The target was the GntR C-terminal domain-containing protein from Haematobacter genomosp. 1.

Target sequence: MRQLEGQGLVSIQRFRGASICHLTRAEIVDLLEVLEQLVILAARLATQSATSKTPLLQIAVQLGDLRPSVSAKSRIGPSGHALRNVFYVRLLEASGNSELIRAVPFIRAELLRAQVAPHLAIEHPFAHAADYLAIAQAIVDARADAAAEAVSAHFQATRIFLSAMPDHIFAPT

Starting binder sequence: SEKEALIKFVIAYLKRMGFDVSSKENQARLFEEIIEEIEKEGKENEILKMLANLYGLPPETVFEFLKEYLEELRQ

Predicted structure:
Amino acid sequence: MRQLEGQGLVSIQRFRGASICHLTRAEIVDLLEVLEQLVILAARLATQSATSKTPLLQIAVQLGDLRPSVSAKSRIGPSGHALRNVFYVRLLEASGNSELIRAVPFIRAELLRAQVAPHLAIEHPFAHAADYLAIAQAIVDARADAAAEAVSAHFQATRIFLSAMPDHIFAPT
Amino acid sequence: SEKEALIKFVIAYLKRMGFDVSSKENQARLFEEIIEEIEKEGKENEILKMLANLYGLPPETVFEFLKEYLEELRQ
């Protein structure tokens, strides 16, 4: 596992001033555009790669087992972010393209997560579990266009959710 | 309004969790369940705390907004 999760959180705190450490809405839009295309490329390459897709499907199934509940009681705890990060690591590994791993802006993606997550009830529930299964299944089925579409749908759902959050969470423009 | 913004967020949050929010009937069931959990847990309820913090509102005001919306759904 990459250590970007912990190191990303620590490194966010380098400067004083919320605006330096927090993304504006415009910066988030730009970040998601880049991330989406890199993940689409990873998904397309993964459909063509000889690399085993079993680890990717296994993590997608684990994410799919997270049950939604309006009750405060949750047995999943804060592990949902860790599982999501493992999903993306497994996806990039399945792509077989080592330069793609280097290109993904993990630190900035963690900045977005760290900016948003403290405002939500515990680490769950933050994802359509079906999104990860749709991506992984399309890859296992070697359907490159379907995999790209599943990634795009996931990113669009993320944009919709972030647009519903209050403005004060985001840095001013 | 603050109520409208808060309710829109709750619906988006429930949808993000994977609940079906596509009809008034489905939303009413979900809001009933949230309200029941708040009645049981009081100020310690995690959804109530999240909303109060996000919007800078007293928990009792948040709870009133949720109950008002449930009444609107039942119309």

All structures and binding effects were computed, not measured.

## Step 1: K15E, G18T, E33V

The binder with K15E, G18T and E33V was a weaker predicted hit than the parent sequence, here the starting design. Originally, binder K15 grazed target H128, G18 had no steady partner, and E33 rested against target V70. The variant could not be placed reliably, so no single substitution could be blamed, and all were dropped.

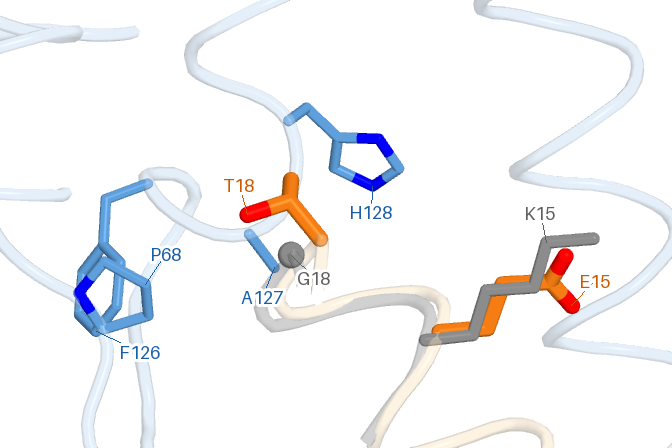
G18T and K15E are shown with target P68, F126, A127 and H128, with old side chains gray, new ones orange and target residues blue. Throughout, dashed lines are the polar contacts of just the one model drawn; the text goes by what most predictions agree on, which may be fewer bonds.

## Step 2: Y13R, F19L, I34L

The Y13R, F19L, I34L mutant was expected to bind far less avidly than the parent sequence and was discarded. Binder Y13 had lain against target L120 and F161, F19 against the target's P68–V70 loop, and I34 against target V70. No dependable binding mode emerged. Putting a charge on a hydrophobic patch may have hurt, but Y13R was not tested alone.

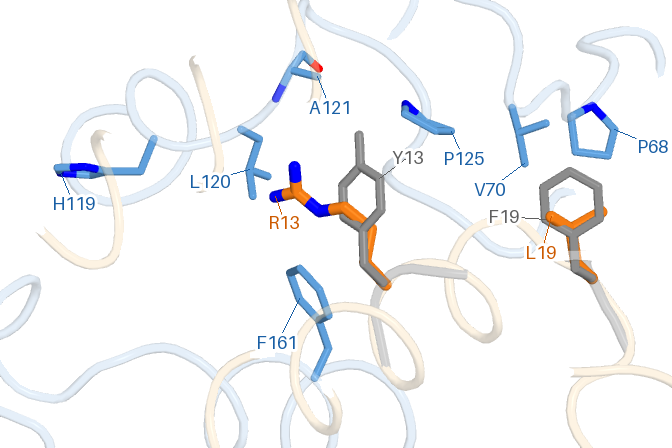
Y13R and F19L are overlaid on the parent's pose near target P68, V70, L120 and F161.

## Step 3: R16A

With R16A, predicted affinity held about steady, and the parent sequence stayed. In binder helix 1, alanine kept the contact with target F161 but lost a backbone hydrogen bond to target H128. Neither that bond nor the long arginine side chain appeared essential.

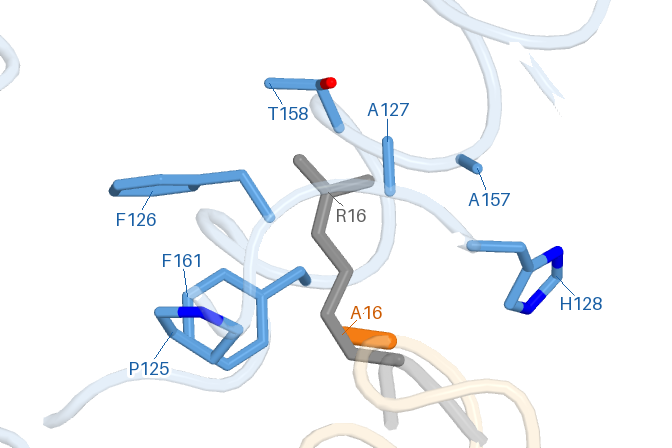
R16A is shown with target H128, A157, T158 and F161.

## Step 4: M17Y

Once M17Y was introduced, the binder was modelled to bind more loosely, so methionine remained. In helix 1, it had only brushed target P68–V70. Tyrosine instead met target H124, F126 and A127 and hydrogen-bonded to the H124 backbone. These added contacts did not explain the decline.

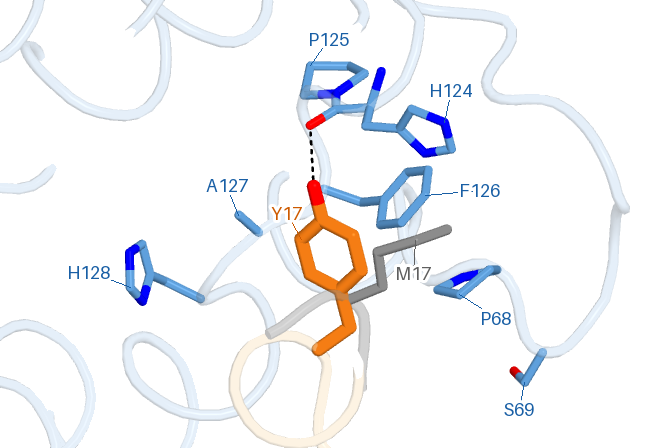
M17Y appears with target P68, H124, F126 and A127.

## Step 5: R16F, E33D, I47F

What R16F, E33D and I47F did to predicted binding was weaken it, and none was kept. Binder F16 lost the backbone bond to target H128 but touched target P125–A127, T158 and F161, while binder M17 gained target P68. Against target V70, the shorter D33 kept only a faint contact, and F47 lost the light one isoleucine had made. Poorer coverage of V70 may have contributed, though the effects could not be separated.

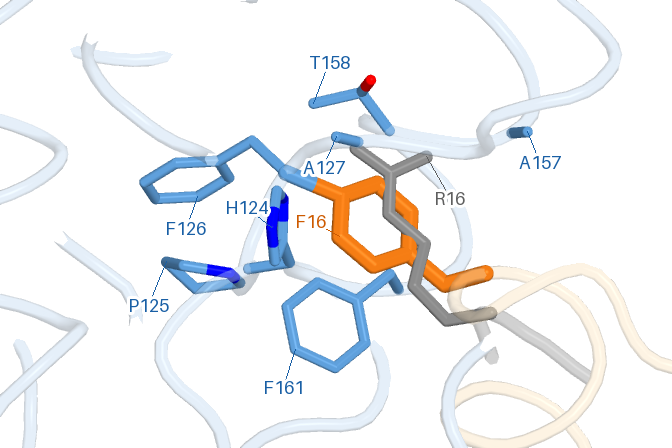
R16F is drawn with target P125, F126, A127, T158 and F161.

## Step 6: L54Q

L54Q, basically, reduced predicted binding sharply and was rejected. In binder helix 3, leucine had nestled among target H119, P166 and I169, with a backbone hydrogen bond to target H168. The glutamine variant had no trustworthy placement, suggesting that this largely nonpolar site suited a hydrocarbon side chain better than a polar amide.

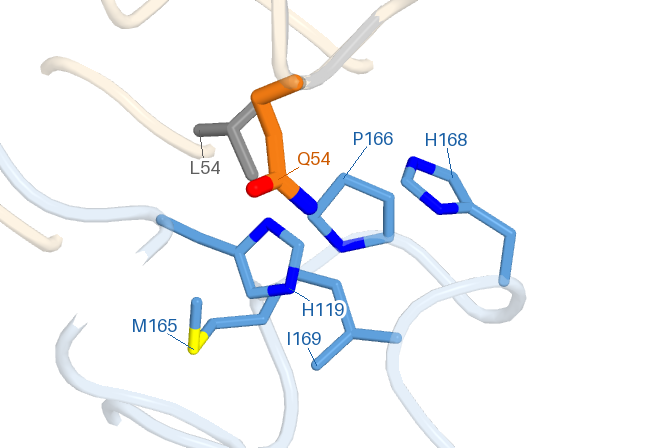
L54Q is overlaid on the parent's pose beside target H119, P166, H168 and I169.

## Step 7: G56R

The binder with G56R was a stronger predicted hit and became the parent sequence. Glycine in this binder loop had made no lasting contact, whereas arginine lay against target H168 and hydrogen-bonded to it. Its reach and hydrogen-bond donors probably supplied the gain.

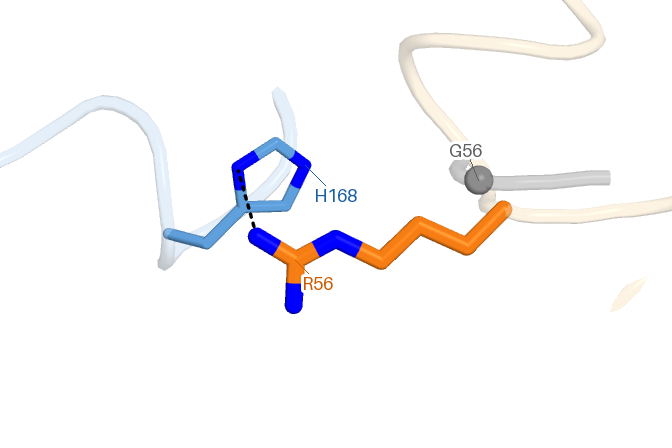
G56R is shown beside target H168.

## Step 8: F19T

The F19T mutant was expected to bind less avidly than the parent sequence and was set aside. The phenylalanine ring had reached from a binder loop onto target P68–V70, a contact that the small, polar threonine gave up. Binder I34 also lost target V70, and binder L54 lost target I169, so the ring may have helped seat the wider interface.

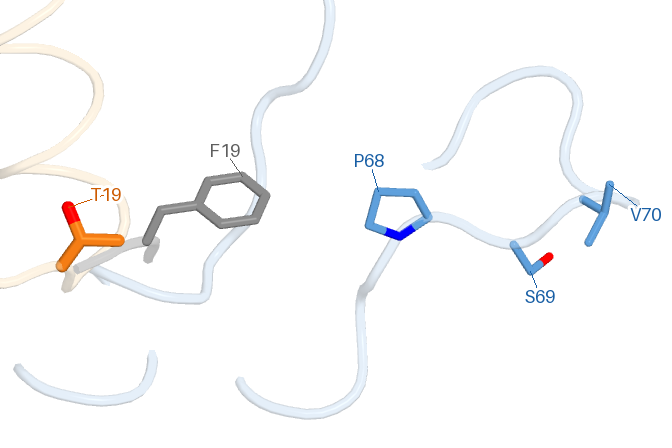
F19T appears with target P68, S69 and V70.

## Step 9: Y55F

With Y55F, computed affinity rose, and the substitution was carried forward. Both rings leaned from binder helix 3 onto target P166, so the contacts did not explain the gain. Possibly the tyrosine hydroxyl had been costly to shield from water.

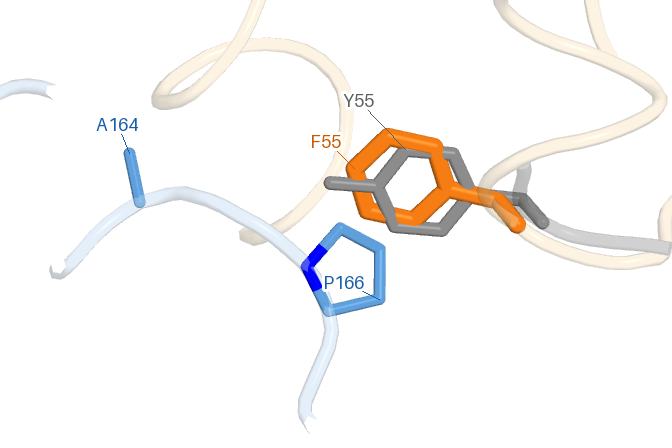
Y55F is drawn with target A164 and P166.

## Step 10: A12H, F19Y, R56L

Once A12H, F19Y and R56L were introduced, the binder was predicted to bind far more loosely, and the parent sequence stood. Binder A12 had touched target F161, F19 the target's P68–V70 loop, and R56 target H168. The variant's position was uncertain. Histidine might have crowded F161, and leucine could not supply arginine's side-chain hydrogen bond, but neither effect was isolated.

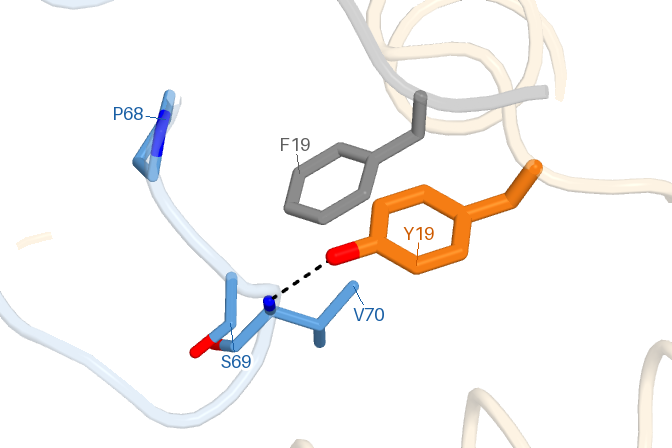
F19Y is shown with target P68, S69 and V70.

## Step 11: K15R, R16M, E37D

What K15R, R16M and E37D did to modelled binding was strengthen it, and all three entered the parent sequence. Binder K15 had lacked a steady partner, whereas R15 formed a salt bridge with target D131 and lay against target A157. Binder M16 kept target F161 and traded target A127 and H128, including the backbone bond, for A157 and T158. Binder D37, like E37, only skimmed target V70 and S71.

Elsewhere, binder A12 gained target I160 and binder M17 lost target H124. The charge pair and methionine's flexible, nonpolar fit against the target helix were plausible contributors, but the credit belonged to the set.

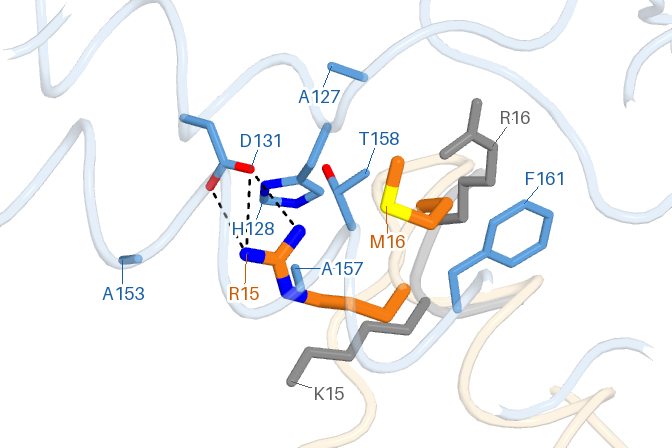
R16M and K15R appear with target D131, A157, T158 and F161.

## Step 12: F19Y

F19Y alone basically left predicted binding as it was and was not retained. Tyrosine still rested on target V70 and hydrogen-bonded to the target backbone at P68 and V70, perhaps offsetting lost packing against P68 and S69. This pointed toward A12H or R56L as the trouble in step 10, although the parent sequence had since changed.

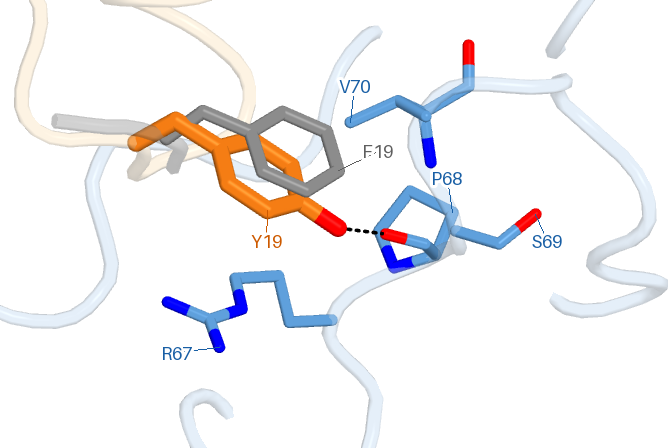
F19Y is drawn beside target R67, P68, S69 and V70.

## Step 13: I47V

The binder with I47V was a comparable predicted hit to the parent sequence, which stayed. In binder helix 3, isoleucine had grazed target V70, and valine grazed both V70 and target A121. Such marginal contact seemed insensitive to losing one carbon.

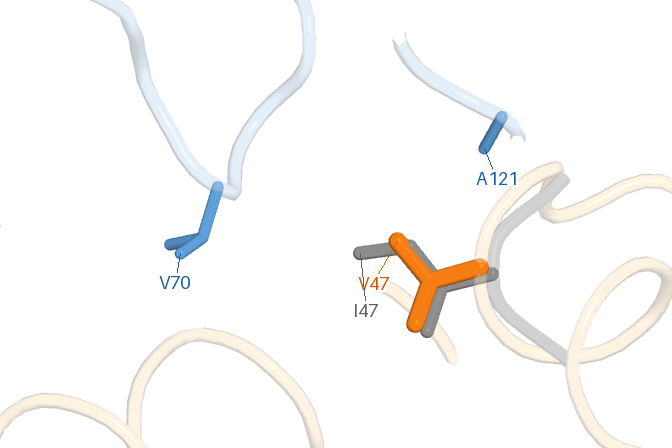
I47V is shown with target V70 and A121.

## Step 14: K8V

The K8V mutant was expected to bind less avidly and was dropped. Both residues only brushed target A164, so the contacts offered no explanation. Valine's lower helix propensity may have unsettled binder helix 1.

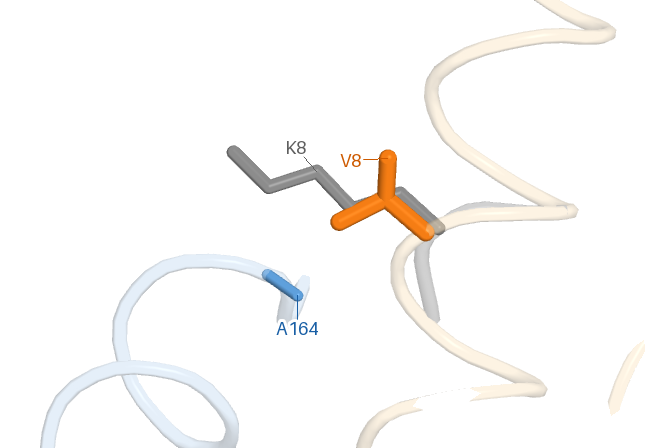
K8V appears beside target A164.

## Step 15: Y13W

With Y13W, predicted affinity held roughly steady, and tyrosine was kept. Tryptophan preserved the contact with target F161 and exchanged target L120 for I122, while binder I47 settled against target V70. The hydrophobic patch apparently accepted either aromatic side chain.

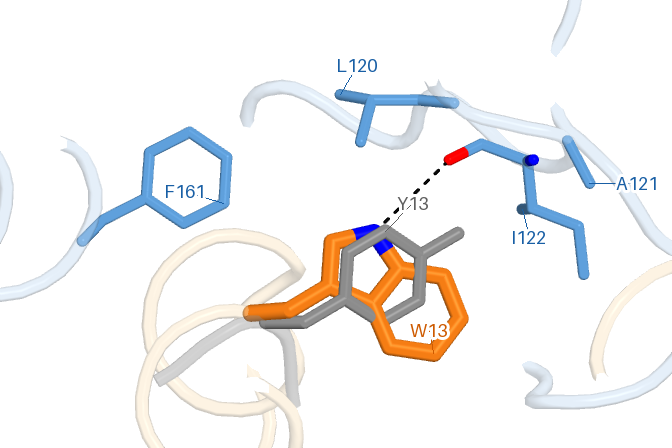
Y13W is drawn with target L120, A121, I122 and F161.

## Step 16: P59Q

Once P59Q was introduced, the binder was modelled to bind much as before, and the parent sequence was unchanged. Neither residue at this position in binder helix 4 engaged the target consistently, which fitted the neutral result.

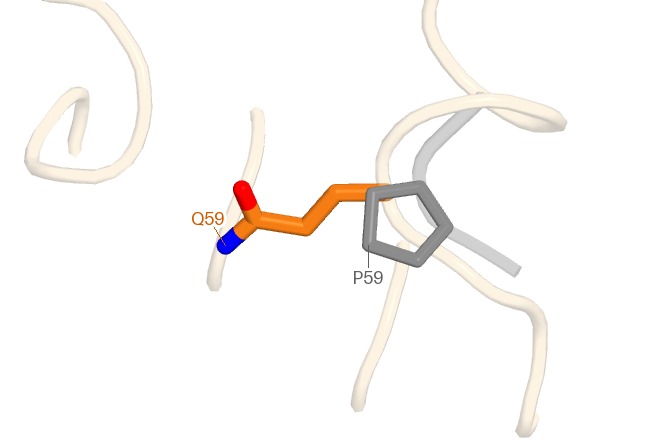
P59Q is shown with no target residue near enough to draw.

## Step 17: R15Q, E46Y, L54T

What R15Q, E46Y and L54T did to predicted binding was weaken it greatly, and they were discarded. Binder R15 had paired with target D131, E46 had touched target A72, and L54 had sat against target M165, P166 and I169. No reliable complex was obtained. Glutamine could not form the salt bridge, and a polar residue at binder position 54 echoed step 6, but each substitution's share was unknown.

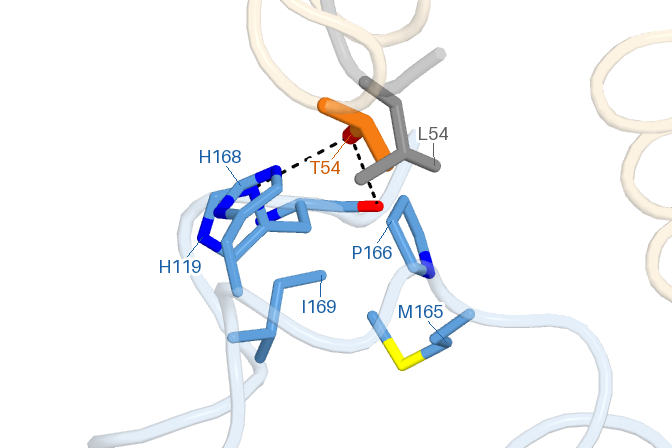
L54T appears with target H119, M165, P166, H168 and I169.

## The resulting design

The best design came from step 11 and carried K15R, R16M, E37D, Y55F and R56 in place of G56. It was predicted to bind far better than the start, with a confidently modelled interface.

Final binder sequence: SEKEALIKFVIAYLRMMGFDVSSKENQARLFEEIIEDIEKEGKENEILKMLANLFRLPPETVFEFLKEYLEELRQ

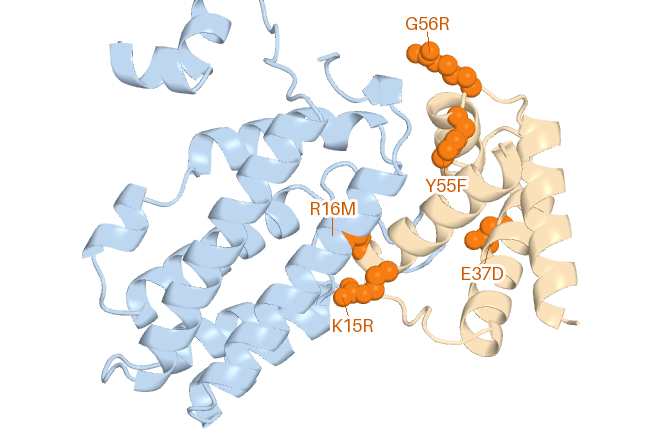
The whole final complex is shown with the target pale blue, the binder pale orange and side chains that differ from the start as orange spheres.

The predictions favored a largely hydrophobic interface supplemented by polar contacts. Binder F9, A12, Y13 and M16 gathered around target F161, with tyrosine or tryptophan acceptable at 13. R15, paired with target D131, was favored as part of a set with M16 and D37. The target's P68–V70 loop preferred an aromatic ring at binder position 19, supported by binder E33 and I34, while binder M50 covered target L120 and A121. Around target P166 and H168, the preferred binder residues were leucine at 54, phenylalanine at 55 and arginine at 56.

The predictions argued against polar residues at binder position 54, threonine at 19, tyrosine at 17 and valine at 8. Arginine at 13 and histidine at 12 were suspect only from combined substitutions. Extra contacts alone did not guarantee stronger predicted binding.